# Mutating a minibinder against an iron-dependent repressor

The target is the N-terminal DNA-binding domain of an iron-dependent repressor from Oscillospiraceae.

Target sequence: MKQRRVTHLRYLMTIYELGQVMPEVGAAAVARTLNVSCPSVTRMLGVLMGKGLVVRERYGKIYLTDSGFLLARGFQEKVCTLQRLIPAMDLCLTQEELLETACLLAAALPQHVLEKAGK

Starting binder: MDEDDEEEEIIERFIERLDPGDPEERRMRLLWRVIVALRRRLRRAGVHASHDIMRELAAAVQSGELDVDTVLDVAKKLLEEYIDYIAEEEERQ

This is the structural model for those sequences.
Amino acid sequence: MKQRRVTHLRYLMTIYELGQVMPEVGAAAVARTLNVSCPSVTRMLGVLMGKGLVVRERYGKIYLTDSGFLLARGFQEKVCTLQRLIPAMDLCLTQEELLETACLLAAALPQHVLEKAGK
Amino acid sequence: MDEDDEEEEIIERFIERLDPGDPEERRMRLLWRVIVALRRRLRRAGVHASHDIMRELAAAVQSGELDVDTVLDVAKKLLEEYIDYIAEEEERQ
Repeated sequence: MKQRRVTHLRYLMTIYELGQVMPEVGAAAVARTLNVSCPSVTRMLGVLMGKGLVVRERYGKIYLTDSGFLLARGFQEKVCTLQRLIPAMDLCLTQEELLETACLLAAALPQHVLEKAGK
Repeated sequence: MDEDDEEEEIIERFIERLDPGDPEERRMRLLWRVIVALRRRLRRAGVHASHDIMRELAAAVQSGELDVDTVLDVAKKLLEEYIDYIAEEEERQ
């Protein structure tokens, strides 16, 4: 159960971040960023649309709903805080390991806890 | 204490045998590294992490029931304690 939620949040965050640097976000860009297959992205977009978090337009353009945007931004803020905090604990993690670890912990922690860590 | 060190060693031996190629086992390995670092920092700060947390993990290892969700819950609890500690230190200025 918790593993599925982390995956959903990672997709939302990825769509959110790509939307900040690209005029149009498609499944191929999401697949490349997450290093997953395009069919996997399509299946997950279906799940996220069913939850009211994503809308997919004609020709494959992906948008977050207001709810999806708030979840993605909130998750991204937690992940960024953890990506700063975890290396300060003197751990030698690769960038991929750090992102994976930060996402797991961010999904498990309430926002108010991470707000205490500041910045 | 000797009991805390013994429990950590039990868990460490289990973690060392996990396959980093398996996603769930890789996550447990990553989270355990965070747990060790957090415990070390909290102990240096004089903040007592719950002994029951490490006992729970060691018991799960010995029963063959340890999973990523259990390791995550422990890492979460210790991280919350660590965040409270650093927030209090920053307020003291």

All structures and binding effects described here are predicted by computation, not measured.

## Step 1: Arg26 to Gln, Leu30 to Asn, Arg41 to Leu

Computed binding goes down from the starting design. On binder helix 2, Gln26 trades a salt bridge with target Glu100 for a hydrogen bond to Glu97, and Asn30 puts a polar group against target Leu93. Leu41 cannot replace arginine's hydrogen bonds to the target backbone at Ala88 and Met89.

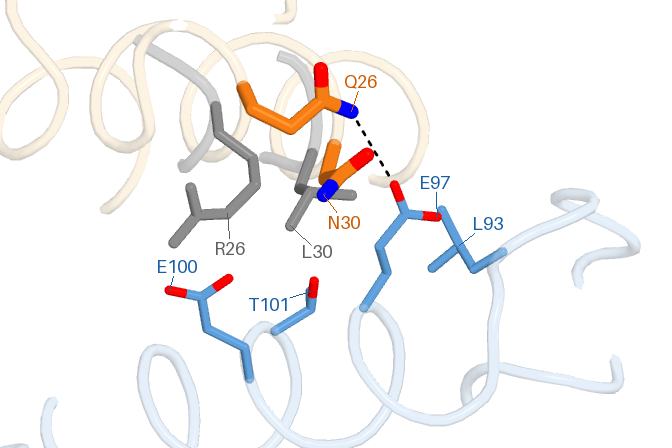
Leu30 to Asn and Arg26 to Gln near target Leu93, Glu97 and Glu100, with old side chains gray, new ones orange and target residues blue. Here and below, any dashes link polar atoms that lie close in one sampled model; only those that persist from model to model count as bonds in the text.

## Step 2: Leu30 to Ser, Leu31 to Val, Ala37 to Leu

By the model, this variant is far less likely to bind than the start. Originally, binder Leu30 lies against target Glu97 and Glu100, Leu31 against Leu104 and Leu105, and Ala37 against Leu91. The variant cannot be placed reliably, so disrupted packing is only a guess.

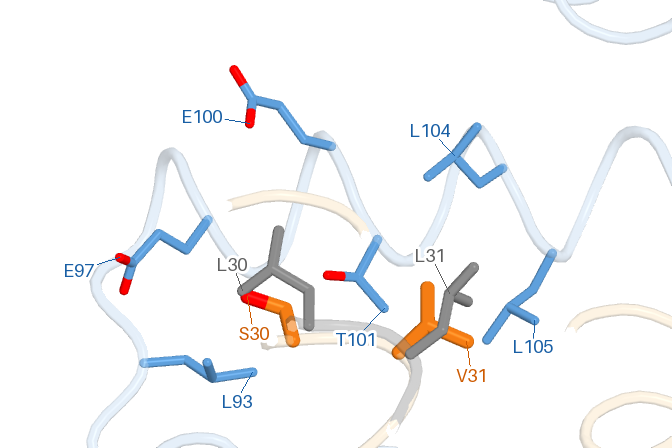
Leu30 to Ser and Leu31 to Val near target Glu97, Glu100, Leu104 and Leu105.

## Step 3: Leu31 to Arg, Leu38 to Gln, Glu90 to Asp

These mutations are computed to be strongly unfavorable, and no dependable complex emerges. In the starting binder, Leu38 touches target Met89 and Glu90 has no steady partner. My main suspect is Arg31, which would bring a charge against target Leu104 and Leu105.

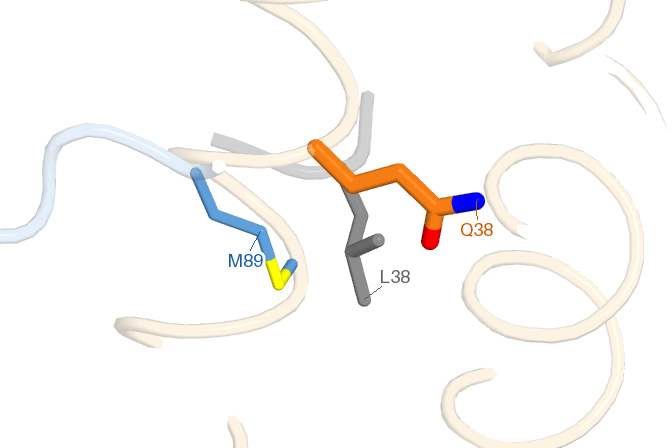
Leu38 to Gln beside target Met89.

## Step 4: Leu72 to Phe, Glu80 to Tyr, Glu90 to Tyr

Computed binding falls far below the start. On binder helix 4, Phe72 still meets target Leu104, Leu105 and Ala108, Tyr80 adds target Pro110, and Tyr90 grazes target Lys119. However, salt bridges to target Lys2 and Glu100 disappear, suggesting that the bulky rings unsettle the fit.

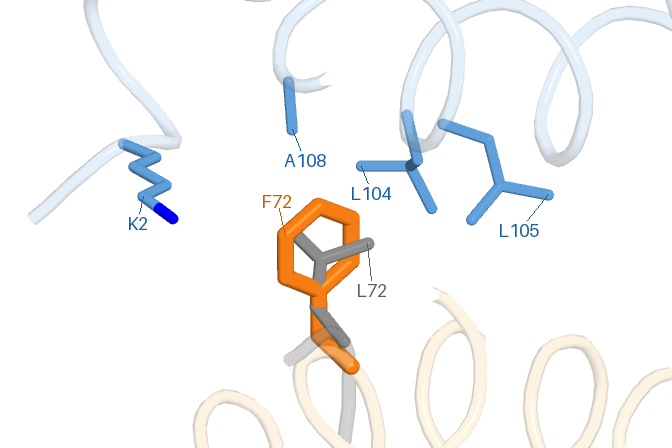
Leu72 to Phe among target Lys2, Leu104, Leu105 and Ala108.

## Step 5: Val68 to Phe, Lys76 to Ala, Leu79 to Met

Computed binding goes up, making this the best design so far. Binder Phe68 rests on target Gln3, which valine only brushed. Ala76 keeps its contact with target Ala108 and Leu109, and Met79 exchanges target Leu105 for Leu82. Removing a charge from a nonpolar patch plausibly helps, though no mutation is tested alone.

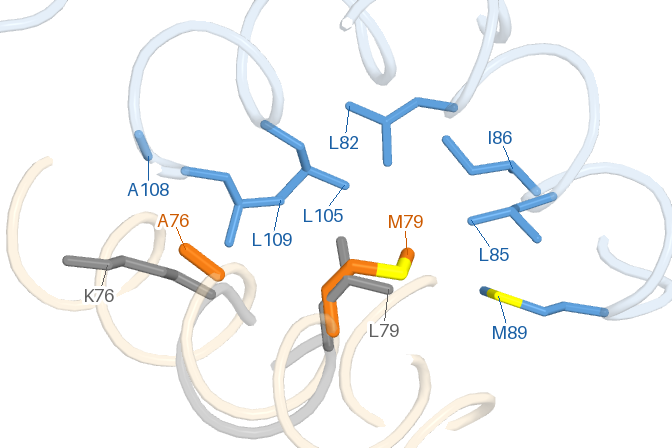
Leu79 to Met and Lys76 to Ala near target Leu82, Leu105, Ala108 and Leu109.

## Step 6: Glu24 to Asp, Ala76 to Lys, Ala87 to Glu

Against the step 5 design, this set is computed to be very unfavorable. Binder Asp24 keeps the hydrogen bond to target Gln3 but loses the packing, while Glu87 gains contact with target Lys116. Lys76 returns a long, charged side chain to target Ala108 and Leu109, a likely cost.

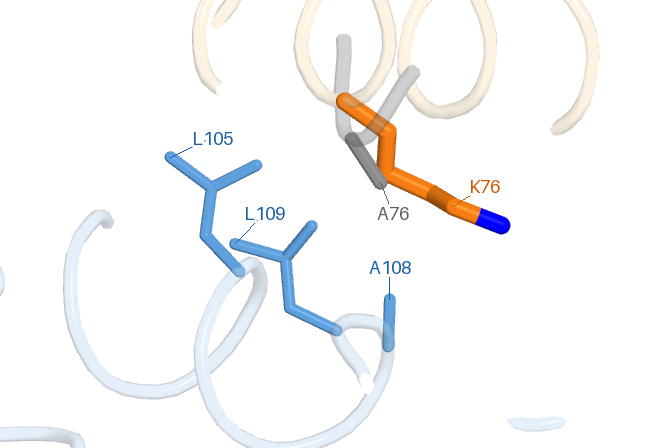
Ala76 to Lys beside target Leu105, Ala108 and Leu109.

## Step 7: Glu24 to Asp, Phe68 to Leu, Ala76 to Lys

The model makes this variant less likely to bind. Binder Leu68 still meets target Gln3, but Asp24 hardly reaches it, and helix 4 loses contacts with target Lys2. Asp24 and Lys76 again appear together, so their effects cannot be separated.

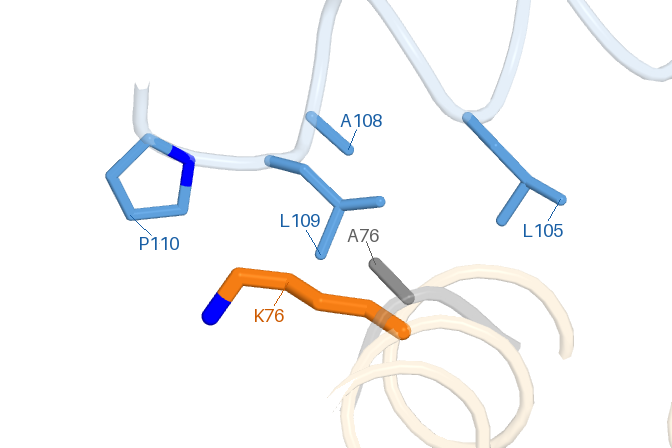
Ala76 to Lys near target Ala108, Leu109 and Pro110.

## Step 8: Arg26 to Met, Phe68 to His, Leu72 to Ser

Computed binding drops. Binder His68 stays on target Gln3, but Met26 gives up the salt bridge to target Glu100. Small, polar Ser72 only skims target Leu104 and Ala108, probably leaving exposed a hydrophobic surface that leucine covered.

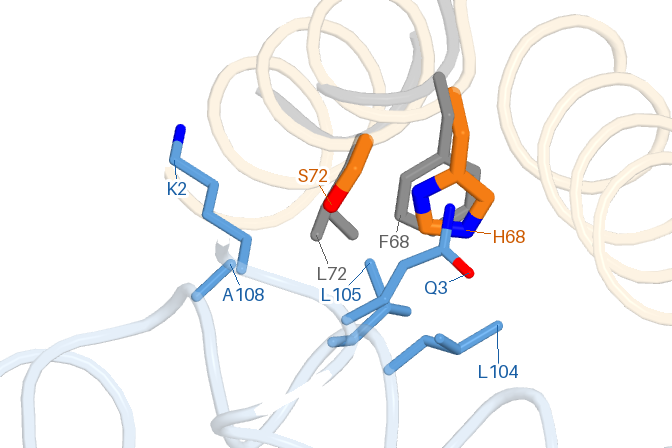
Leu72 to Ser and Phe68 to His near target Gln3, Leu104 and Ala108.

## Step 9: Arg33 to Val, Asp69 to Trp, Leu72 to Ile

This combination is computed to be unfavorable. Binder Val33 touches target Leu91 but lacks arginine's backbone hydrogen bond there and its salt bridge to target Glu97. Trp69 extends from target Lys2 onto Gln3, which loses its hydrogen bonds to the binder. Ile72 makes only glancing contacts, suggesting that shape matters alongside hydrophobicity.

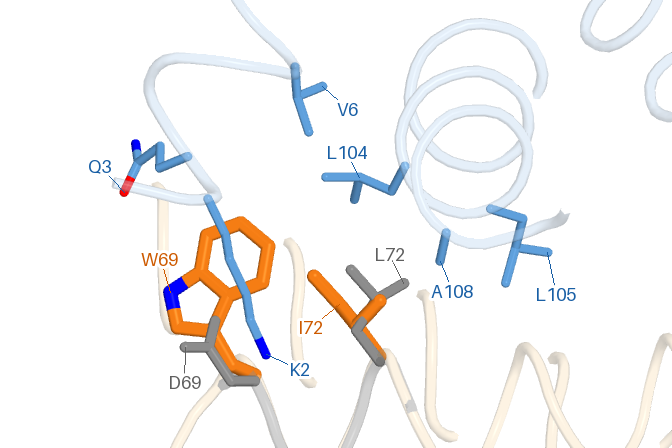
Leu72 to Ile and Asp69 to Trp near target Lys2, Gln3, Leu104 and Ala108.

## Step 10: Glu24 to Gln, Asp69 to Glu, Glu80 to Ser

Binding becomes less likely, by the model. Binder Gln24 and Glu69 preserve the contacts with target Gln3 and Lys2, so they explain little. The visible loss is at Ser80, seemingly too short to lie against target Val113 as glutamate did.

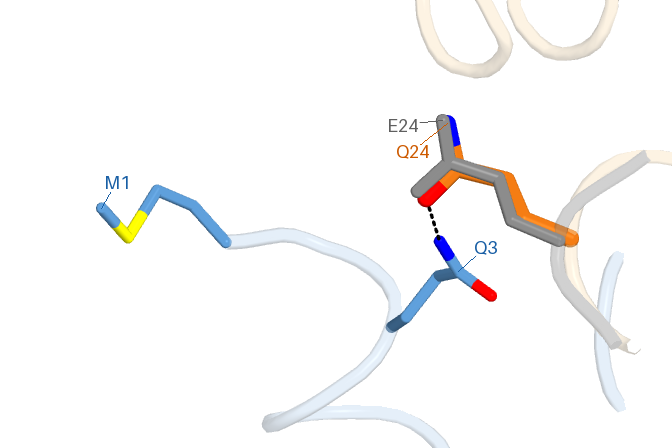
Glu24 to Gln beside target Met1 and Gln3.

## Step 11: Leu38 to Gln, Ala76 to Glu, Ala87 to Gln

Computed binding goes down sharply. The contacts at these positions survive, and binder Gln87 even improves its reach to target Lys116. The trouble may be chemical: Gln38 sets an amide against target Met89, and Glu76 a carboxylate against target Ala108 and Leu109, all nonpolar partners.

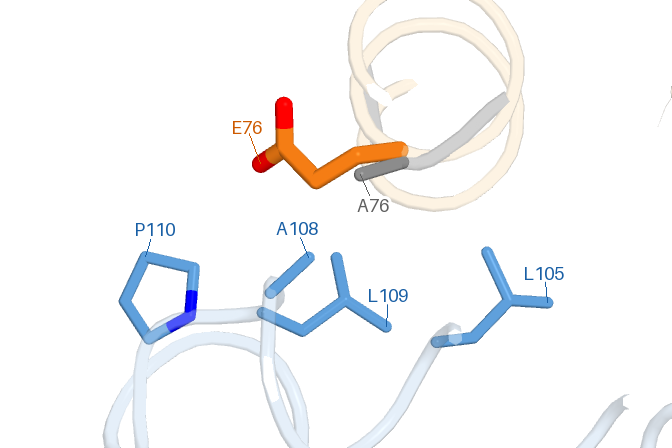
Ala76 to Glu near target Leu105, Ala108 and Leu109.

## Step 12: Arg27 to Ala, Leu38 to Ala, Glu90 to Arg

This set is computed to be favorable and joins the step 5 mutations in the best design so far. Where glutamate had no steady partner, binder Arg90 hydrogen-bonds to the target backbone at Ala117 and Lys119.

Ala27 surrenders target Gln3 and Glu100 but keeps Leu104, and Ala38 largely withdraws from target Met89. Meanwhile, binder Leu31 and Val34 gain contact with target Leu105. Smaller side chains may let helix 2 settle better, or Arg90 may outweigh their losses.

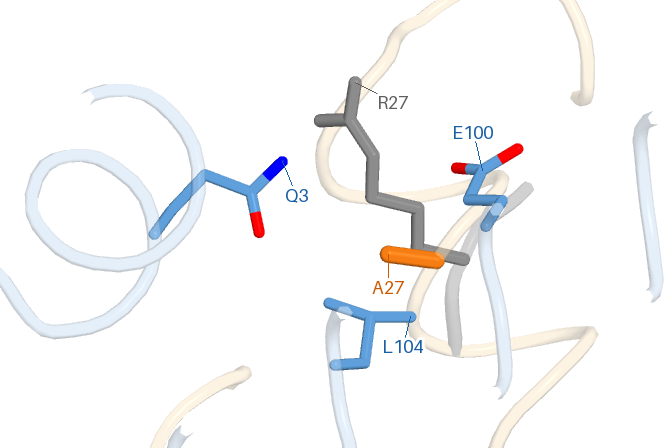
Arg27 to Ala near target Gln3, Glu100 and Leu104.

## Step 13: Phe68 to Trp, Asp73 to Glu, Ala87 to Gln

Relative to the step 12 design, computed binding declines. Binder Trp68 finds no new partners, and Glu73 loses the salt bridge to target Lys2 despite keeping its charge. Gln87 gains target Lys116 as binder Ile83 loses it, so the added contact may merely displace a useful one.

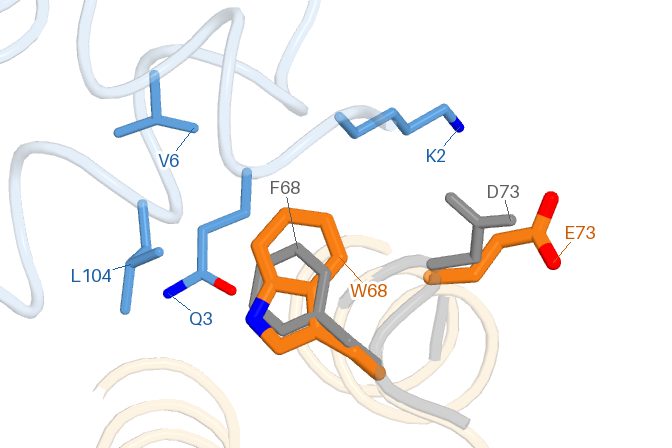
Phe68 to Trp and Asp73 to Glu near target Lys2, Gln3 and Leu104.

## Step 14: Leu30 to Arg, Arg41 to Leu, Phe68 to Ile

By the model, this design is less likely to bind. Binder Arg30 forms salt bridges with target Glu97 and Glu100, but binder Arg26 loses its own, perhaps through competition. Leu41 abandons target Ala88 and Met89, and Ile68 keeps target Gln3 while missing Lys2 and Leu104.

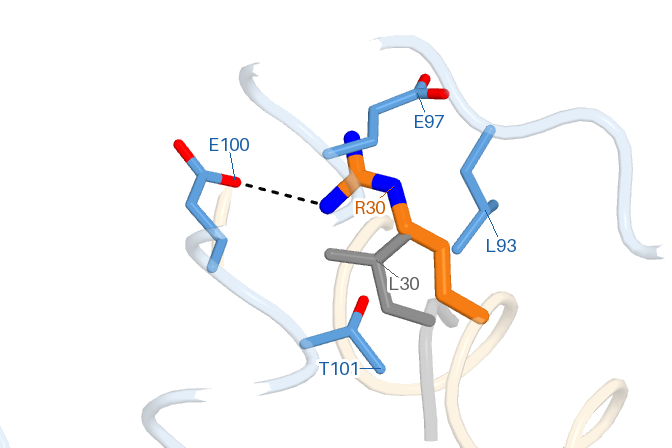
Leu30 to Arg near target Leu93, Glu97 and Glu100.

## Step 15: Arg33 to Val, Tyr82 to Trp, Ile83 to Lys

Computed binding plunges, leaving no trustworthy structure to interpret. Binder Ile83 had nestled among target Leu85, Val113, Lys116 and Ala117, a mostly hydrophobic site that probably suits lysine poorly. Val33 would also forfeit arginine's polar bonds, and Trp82 might crowd target Met89, where tyrosine rested.

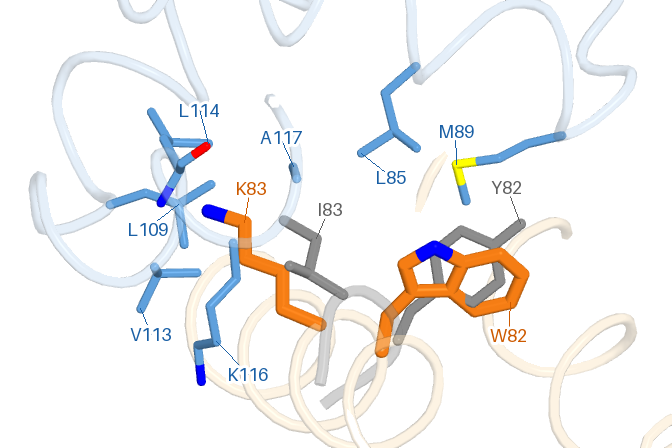
Ile83 to Lys and Tyr82 to Trp, laid onto the earlier design's pose, near target Leu85, Met89, Val113 and Lys116.

## Step 16: Ala27 to Ile, Arg33 to Phe, Arg90 to Glu

The changes are computed to be highly unfavorable. Binder Ile27 only brushes the target, and Phe33 loses the bonds to target Leu91, Cys92 and Glu97. Glu90 swaps backbone hydrogen bonds for a salt bridge with target Lys119, which apparently does not compensate.

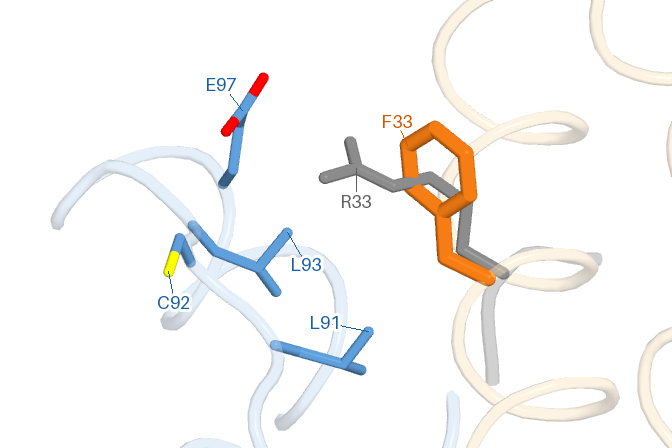
Arg33 to Phe near target Leu91, Cys92, Leu93 and Glu97.

## Step 17: Arg26 to Lys, Ala27 to Gln, Leu30 to Lys

The model finds binding much less likely. Binder Gln27 hydrogen-bonds to target Glu100 and Lys30 pairs with target Glu97, but the salt bridges from binder positions 26 and 33 vanish. As in step 14, a charge at position 30 seems to compete with its neighbors.

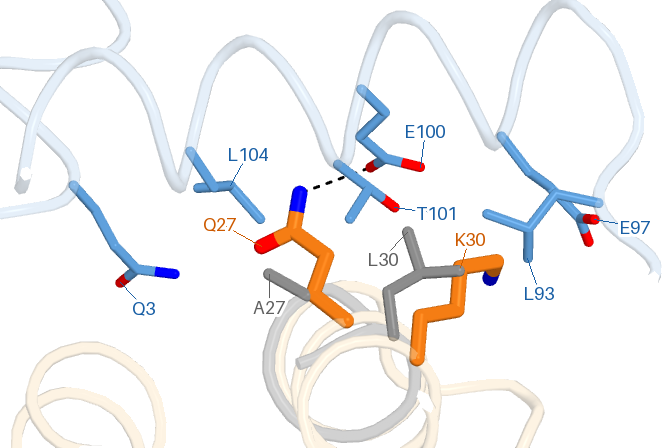
Leu30 to Lys and Ala27 to Gln near target Glu97, Glu100 and Leu104.

## Step 18: Glu16 to Ala, Arg33 to Lys, Phe68 to Leu

Computed binding is essentially unchanged, and the mutations are not kept. Binder position 16 has no steady target contact either way. Lys33 loses arginine's hydrogen bonds and salt bridge, and Leu68 retains only target Gln3. The contacts do not explain this tolerance, which cautions against blaming earlier losses on position 33 alone.

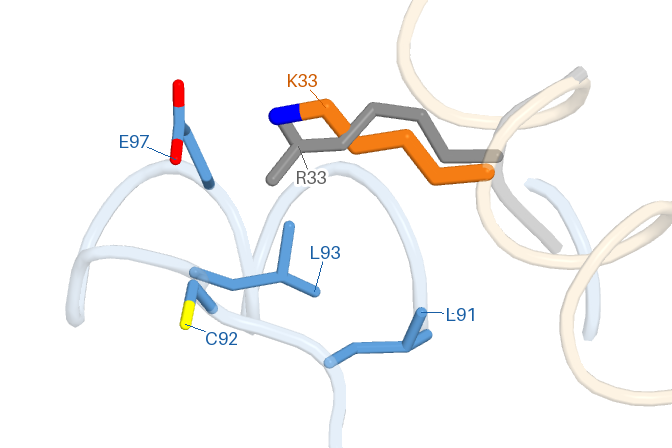
Arg33 to Lys near target Leu91, Cys92, Leu93 and Glu97.

## The final design

The best design overall comes from step 12 and carries Arg27 to Ala, Leu38 to Ala, Val68 to Phe, Lys76 to Ala, Leu79 to Met and Glu90 to Arg. By the model, it is far more likely to bind than the start, with a confidently predicted interface.

Final sequence: MDEDDEEEEIIERFIERLDPGDPEERAMRLLWRVIVAARRRLRRAGVHASHDIMRELAAAVQSGELDFDTVLDVAAKLMEEYIDYIAEERERQ

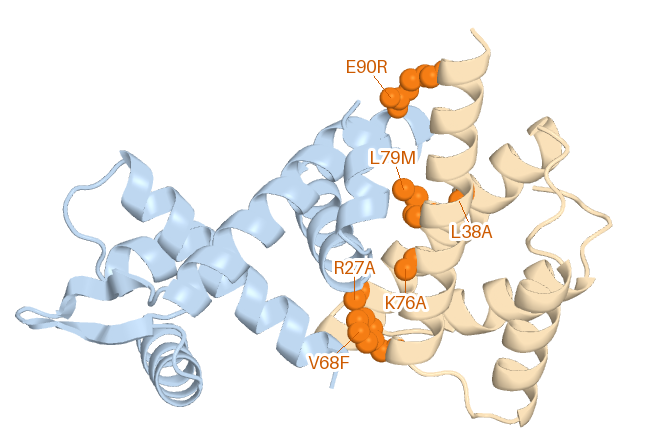
The final complex, with the target pale blue, the binder pale orange and side chains that differ from the start as orange spheres.

## What this target wants from a binder

The predictions favor a hydrophobic core on binder helices 2 and 4, although grouped mutations make each assignment an inference. Leu31 and Leu72 cover the target around Leu104, Leu105 and Ala108. Small Ala76 and flexible Met79 meet target Leu109, Tyr82 meets Met89, and Ile83 sits by Leu85 and Val113. Binder Phe68 covers the target's N-terminal end, though leucine can be tolerated there.

Around this core, the model favors binder Arg26 paired with target Glu100, Asp73 with target Lys2, and arginines at binder positions 41 and 90 reaching the target backbone. Binder position 33 appears to prefer a long, positive side chain, position 30 does best as leucine, and alanine suffices at 27 and 38.

The changes to avoid in the binder, by these predictions, are charges at 31, 76 or 83, polar residues at 30 or 38, a reshaped 72 and a larger 87. New contacts seem to offer little when they displace existing ones.